Scientist: The target is a DUF2147 domain-containing protein from Sneathiella: MRMMAIAAFTLLMMTGTALADKWTGLYQNVDHLDGAIGTLSVVKLEDGSYRIVVTTDALNHCPGGGPGIVTATGREEGDRLIRENVKYKCGDGPFQEGKGGAYMLDTNGVLSTETIFGHTVYFHRVHP

The starting design is a 63-residue minibinder: QFRFSLEALKAGGFSLSELRDYREEVRRYEENTRRRGRADEEAEEFFREALERVEKAIEEALQ

Where does it sit?

Colleague: Its second helix lies across target loops containing D31 to D34, N60 to G65, K99, and I116 and F117. Its third helix adds two phenylalanines against target L33. No binding measurements enter this discussion; every structure and effect is a prediction.

Scientist: With that as the working design, what do F4M, E18Q and T33K do?

Colleague: Binder F4, in the opening loop, has no lasting contact. In helix 2, E18 grazes target K99 and T33 rests against target D34. Predicted binding is much weaker, with no reliable pose. Lysine might seem suited to a nearby aspartate, but its length may fit poorly here.

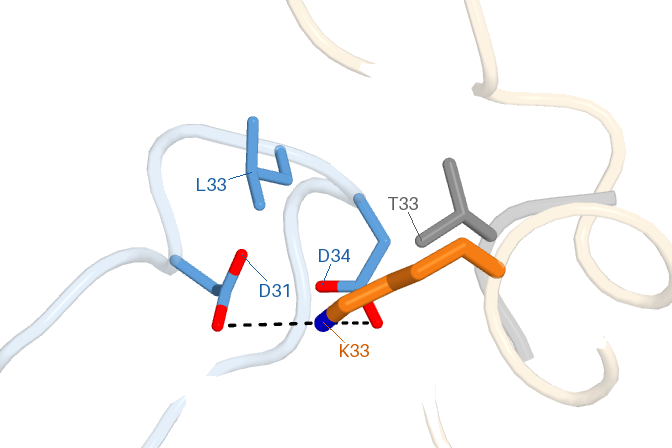
T33K beside target D31, L33 and D34, with the old side chain gray, the new one orange and target residues blue. These views use one predicted model apiece and draw its polar contacts as dashes; some don't hold up in repeat predictions, and the text doesn't count them.

Scientist: What about D21R, R28H and F47K?

Colleague: Binder D21 forms a salt bridge with target K99, R28 hydrogen-bonds to the backbone of target N60, and F47 touches target L33. The variant has weaker predicted binding and an uncertain placement. Plausibly, arginine repels K99, histidine lacks the reach, or lysine makes a poor partner for leucine.

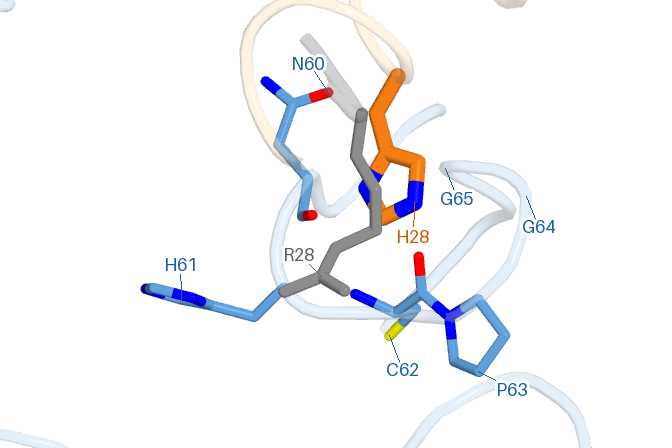
R28H beside the target stretch from N60 to G65.

Scientist: And Q1N with Y22V?

Colleague: Binder Q1 makes no consistent contact, while Y22, in helix 2, leans on target I116. Predicted binding is essentially unchanged. Valine still meets I116, and binder S5 now touches target G118. The aromatic ring appears dispensable, though the working design stays as it is.

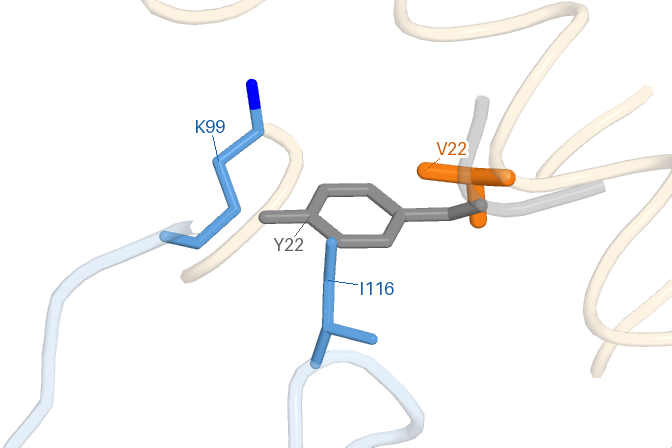
Y22V with target K99 and I116.

Scientist: How do D21I and Y29L fare?

Colleague: Binder D21 pairs with target K99. Y29, in helix 2, hydrogen-bonds to target D31 and lies against L33, D34 and N60. Binding is predicted to be far weaker, and no dependable pose emerges. Both replacements are purely hydrophobic, so losing either polar interaction could be responsible.

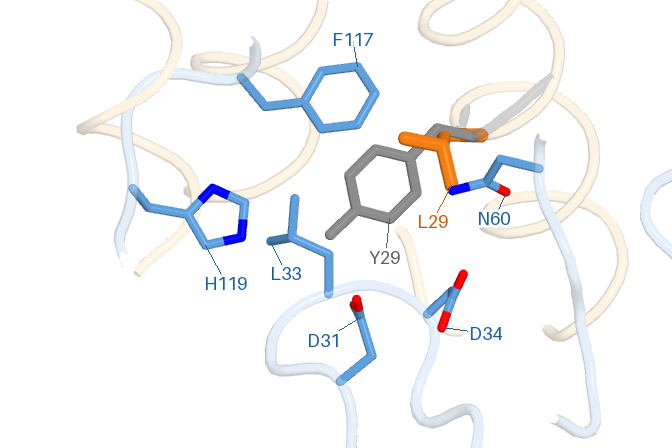
Y29L, laid onto the earlier design's pose, among target D31, L33, D34, N60, F117 and H119.

Scientist: What happens with R38I and F47I?

Colleague: Binder R38, in the loop after helix 2, hydrogen-bonds to the backbone of target H32 and L33, and F47 also contacts L33. Predicted binding is much weaker, without a trustworthy arrangement. Two shorter, branched side chains may cover this target loop poorly.

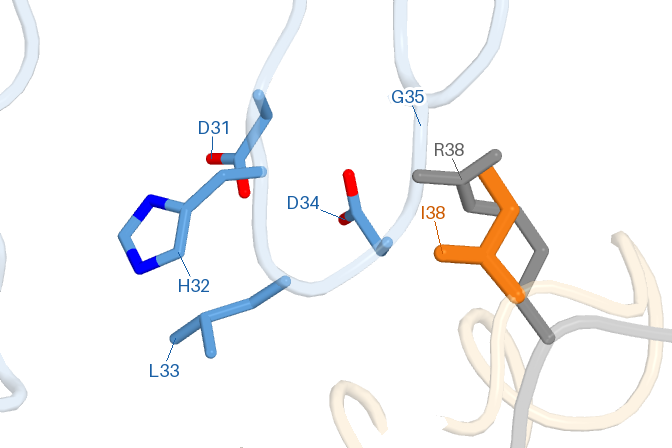
R38I beside target D31 to G35.

Scientist: Suppose we combine Y29W, N32L and A43S?

Colleague: Binder Y29 bonds to target D31, N32 hydrogen-bonds to target N60 and the G65 backbone, and A43, in helix 3, brushes target L33. This gives far weaker predicted binding and no settled pose. Tryptophan may fit the tyrosine's space badly, and leucine cannot make asparagine's side-chain hydrogen bonds.

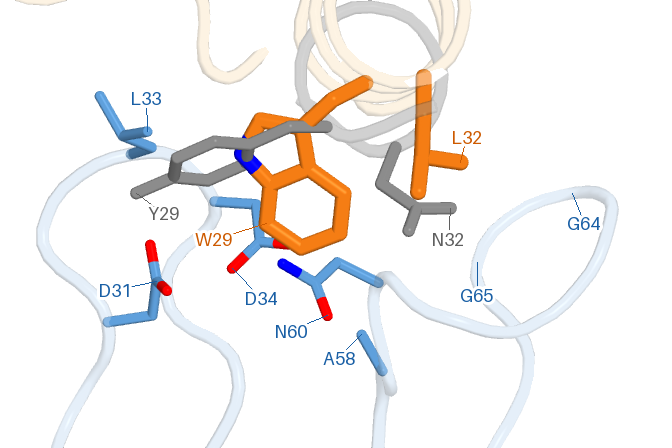
Y29W and N32L near target D31, L33, D34, N60, G64 and G65.

Scientist: And E18Q with Y29M?

Colleague: Binder E18 is only marginally in contact with target K99, whereas Y29 is wedged among target D31, L33, D34 and N60. Predicted binding is much weaker, and the placement is unreliable. I suspect the missing ring and hydroxyl, although E18Q is not tested alone.

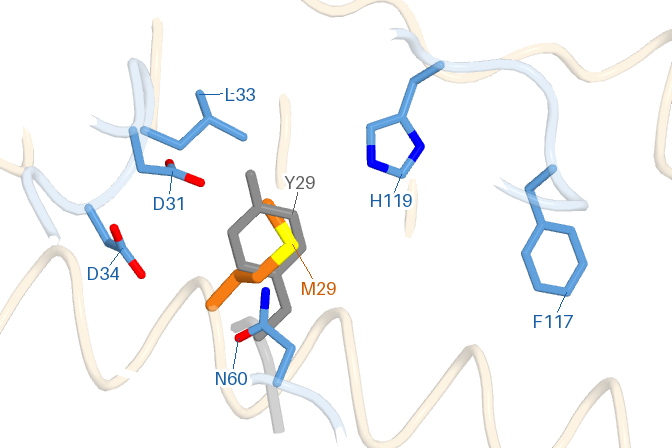
Y29M among target D31, L33, D34, N60, F117 and H119.

Scientist: What do Y22L and T33S do?

Colleague: Binder Y22 touches target I116, and T33 touches target D34. Predicted binding holds about level, so neither is kept. Leucine reaches both I116 and F117, while serine keeps the D34 contact and hydrogen-bonds to the target L33 backbone. Binder E18 gains a salt bridge with target K99, but binder R38 loses its backbone hydrogen bonds. These changes may offset each other.

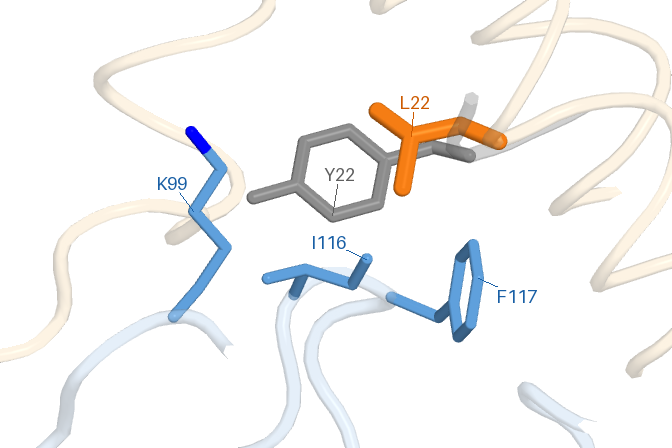
Y22L with target K99, I116 and F117.

Scientist: How about Q1K, Y22N and F46W?

Colleague: Binder Q1 has no stable partner, Y22 meets target I116, and F46, in helix 3, meets target L33. There is little change in predicted binding, and the working design stands. Asparagine retains I116 and hydrogen-bonds to target K99, while tryptophan spreads onto target F117 and H119. Binder N32 loses its bond to target G65. There seems to be room for a larger ring, without clear benefit.

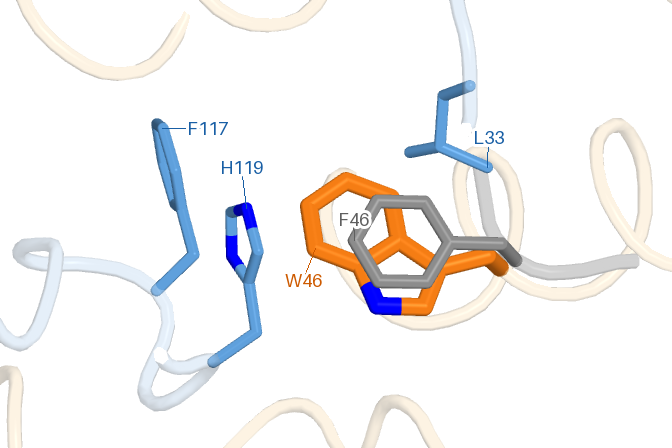
F46W with target L33, F117 and H119.

Scientist: And S5A, V26A and F46Y?

Colleague: Binder S5, in helix 1, has no persistent contact, V26 in helix 2 sits against target F117, and F46 against target L33. Predicted binding stays about the same, so these are left behind too. A5 skims target F117 and G118, A26 still reaches F117, and Y46 keeps L33 while hydrogen-bonding to target H119. Preserving the main contacts probably explains the tolerance.

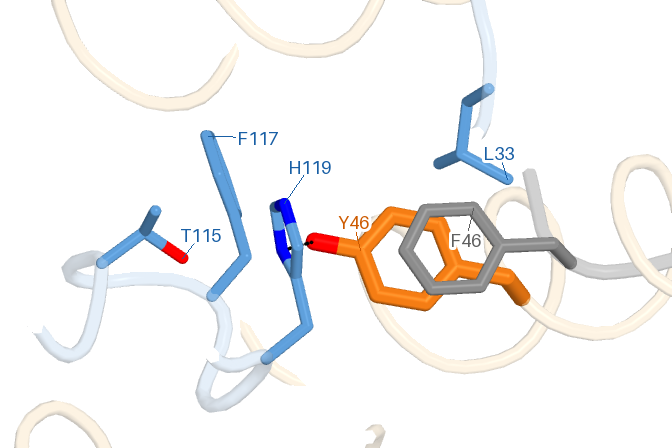
F46Y with target L33, T115, F117 and H119.

Scientist: What comes of Y22R, Y29F and R36N?

Colleague: Binder Y22 contacts target I116, Y29 bonds to target D31, and R36, late in helix 2, lies over target D34 and A36. Predicted binding is far weaker, with no credible pose. Phenylalanine lacks the hydroxyl that would serve D31. However, the variant also puts a positive charge near target K99 and removes one near D34, so the cause is unresolved.

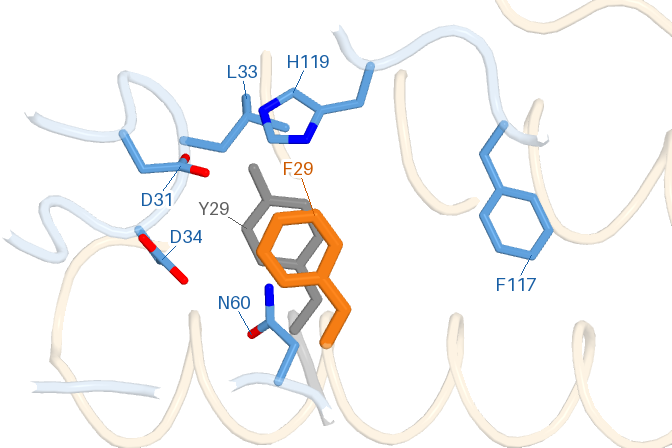
Y29F among target D31, L33, D34, N60, F117 and H119.

Scientist: What about F4S, A43S and E52A?

Colleague: Binder F4 and E52, the latter in helix 3, lack regular contacts, and A43 just reaches target L33. Predicted binding is stronger, and this becomes the working design. The new serines only graze the target, S4 at E114 and S43 at L33. Elsewhere, binder Y29 gains a hydrogen bond to target H119, Y22 bonds to the I116 backbone and E25 meets F117, though binder N32 loses its bond to N60. The binder may seat differently, but no single mutation can take credit.

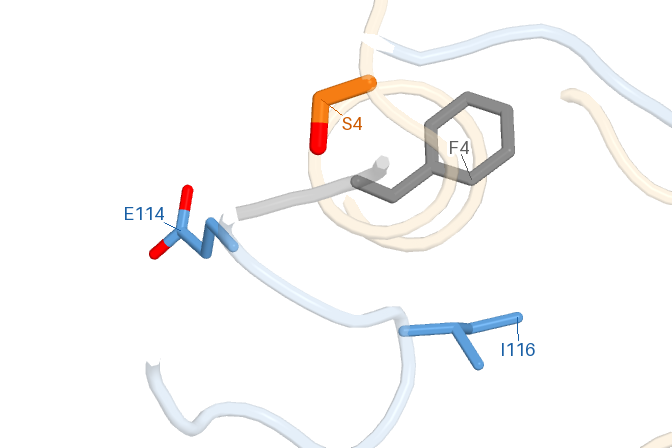
F4S with target E114 and I116.

Scientist: From there, what do F2L, S5K and R38G do?

Colleague: Binder F2 has no firm contact, S5 now touches target I116, and R38 lies along target L33, D34 and G35. The result is much weaker predicted binding and an undefined placement. Glycine removes the side chain covering that loop, and lysine may be too large at position 5.

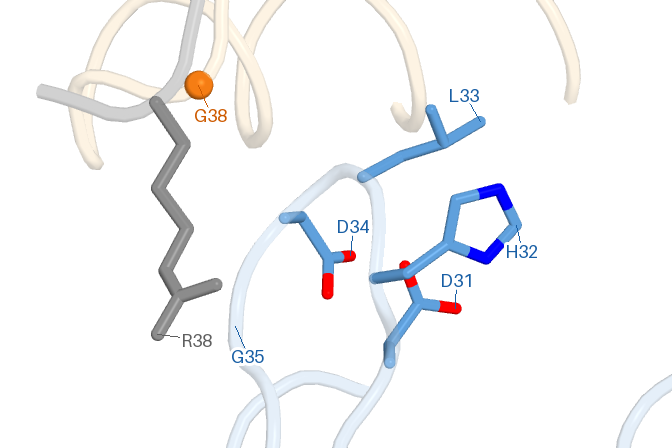
R38G beside target D31 to G35.

Scientist: And F2P with V26S?

Colleague: Binder F2, in the opening loop, holds nothing consistently, and V26 touches target F117. Binding is predicted to be stronger, and both mutations are carried forward. The P2 backbone hydrogen-bonds to target R80, and S26 keeps the F117 contact. Binder R3 gains a salt bridge with target D79, S4 settles against E114 and L6 against G118, while binder Y22 and R28 each lose a hydrogen bond. Proline may stiffen the opening loop helpfully, though its effect is not isolated.

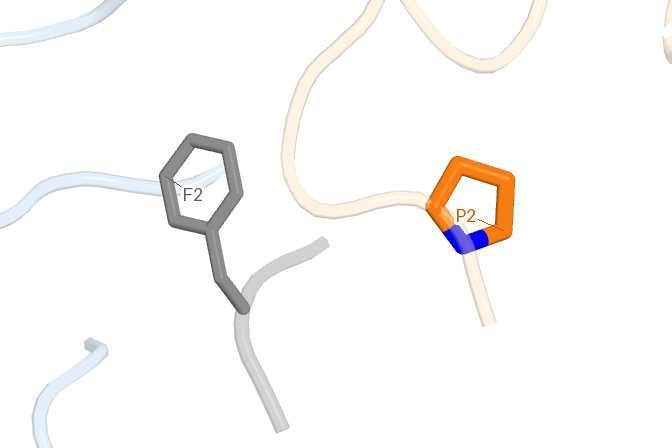
F2P, with the old binder laid onto the new pose and no target residue close enough to draw.

Scientist: How do Q1E, R20L and Y22T compare?

Colleague: Binder Q1 and R20, the latter in helix 2, have no enduring contacts, while Y22 touches target K99 and I116. Predicted binding is stronger, making this the working design. Threonine keeps I116, and binder F14 now meets K99, perhaps using space the tyrosine vacates. Binder R36 loses a contact with target D34. Neither E1 nor L20 engages the target, so the contacts explain the gain only partly.

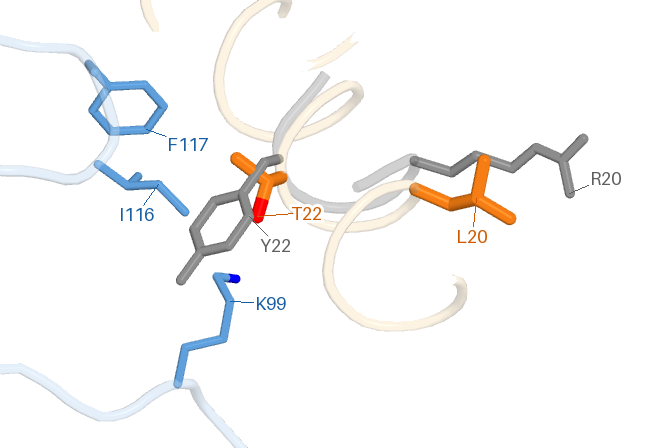
Y22T and R20L, with target K99, I116 and F117.

Scientist: What about F14G, Y29G and R53G?

Colleague: Binder F14, in the loop after helix 1, covers target K99 and I116. Y29 bonds to target D31 and H119, and R53, in helix 3, to the F117 backbone. Predicted binding is far weaker, with no convincing pose. The glycines strip away interface side chains and may also destabilize two helices.

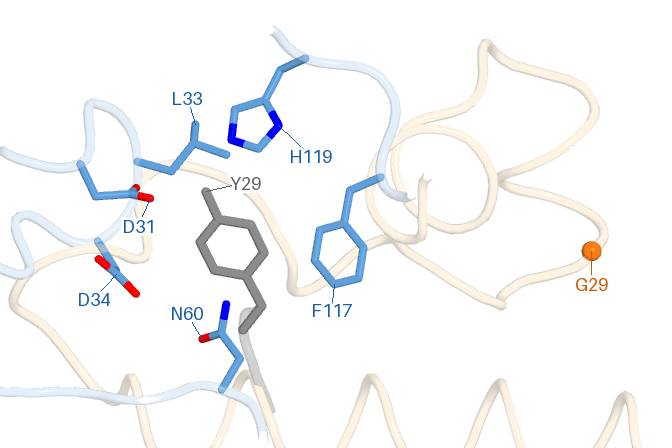
Y29G, laid onto the earlier design's pose, among target D31, L33, D34, N60, F117 and H119.

Scientist: And S5H, T33R and R53T?

Colleague: Binder S5 hydrogen-bonds to the target G100 backbone, T33 nestles against target L33 and D34, and R53 bonds to the F117 backbone. This variant has much weaker predicted binding and cannot be placed reliably. Histidine and arginine may crowd spaces suited to small residues, while threonine probably falls short of F117.

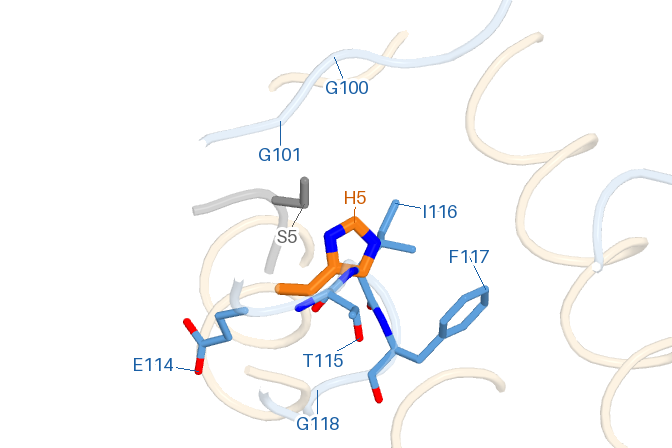
S5H, laid onto the earlier design's pose, near target G100, G101 and E114 to G118.

Scientist: What do E7H and R38E do?

Colleague: Binder E7, in helix 1, sits near the like charge of target E114. R38 lies along target L33 to G35 and bonds to the H32 and L33 backbone. Predicted binding is much weaker. H7 makes no lasting contact, E38 touches only target D34, and binder R3 and S4 lose their holds on target R80 and E114. Glutamate cannot donate arginine's hydrogen bonds and probably repels D34, which may outweigh any relief near E114.

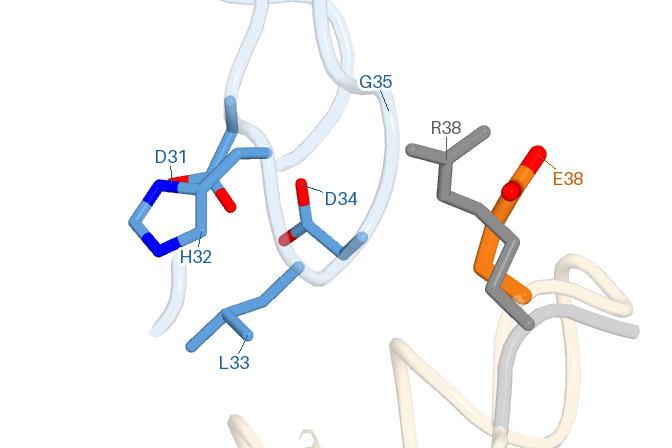
R38E beside target D31 to G35.

Scientist: Which design comes out best overall?

Colleague: The one carrying Q1E, F2P, F4S, R20L, Y22T, V26S, A43S and E52A. Its modelled interface is confident, and its predicted binding is much stronger than the starting design's: EPRSSLEALKAGGFSLSELLDTREESRRYEENTRRRGRADEESEEFFREALARVEKAIEEALQ

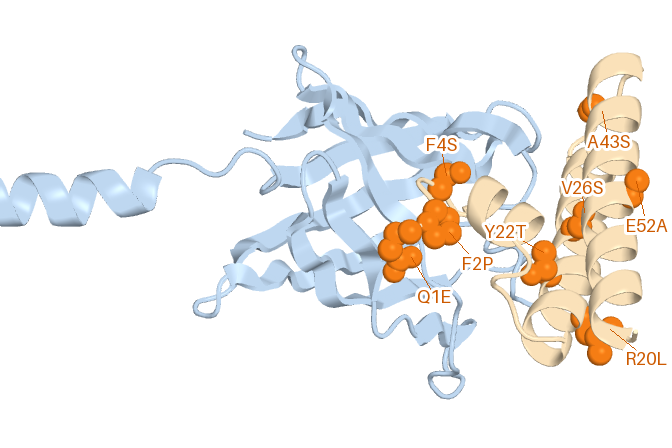
The final complex, with the target pale blue, the binder pale orange and side chains that differ from the start as orange spheres.

Scientist: So what does this target want from a binder?

Colleague: The predictions favor tyrosine at binder position 29, bonding to target D31 and H119, and arginine at 38, lying along target L33 to G35. Every variant replacing either has much weaker predicted binding, although other mutations always accompany the change.

Around target L33, they favor F47 and an aromatic residue at 46. Around target I116 and F117, binder L9, F14 and A50 supply hydrophobic contact, position 22 accepts various uncharged side chains, and 26 can be small. Binder D21 and E25 offer negative charge to target K99, while arginines at 28, 35, 36 and 53 reach target backbone. At the binder's beginning, the favored design has proline at 2 and serines at 4 and 5, which bond to target E114 and G100 respectively.

The predictions argue against bulky residues at 5 and 33, losing the negative charge at 21, placing an acid at 38, and trading interface side chains for glycine.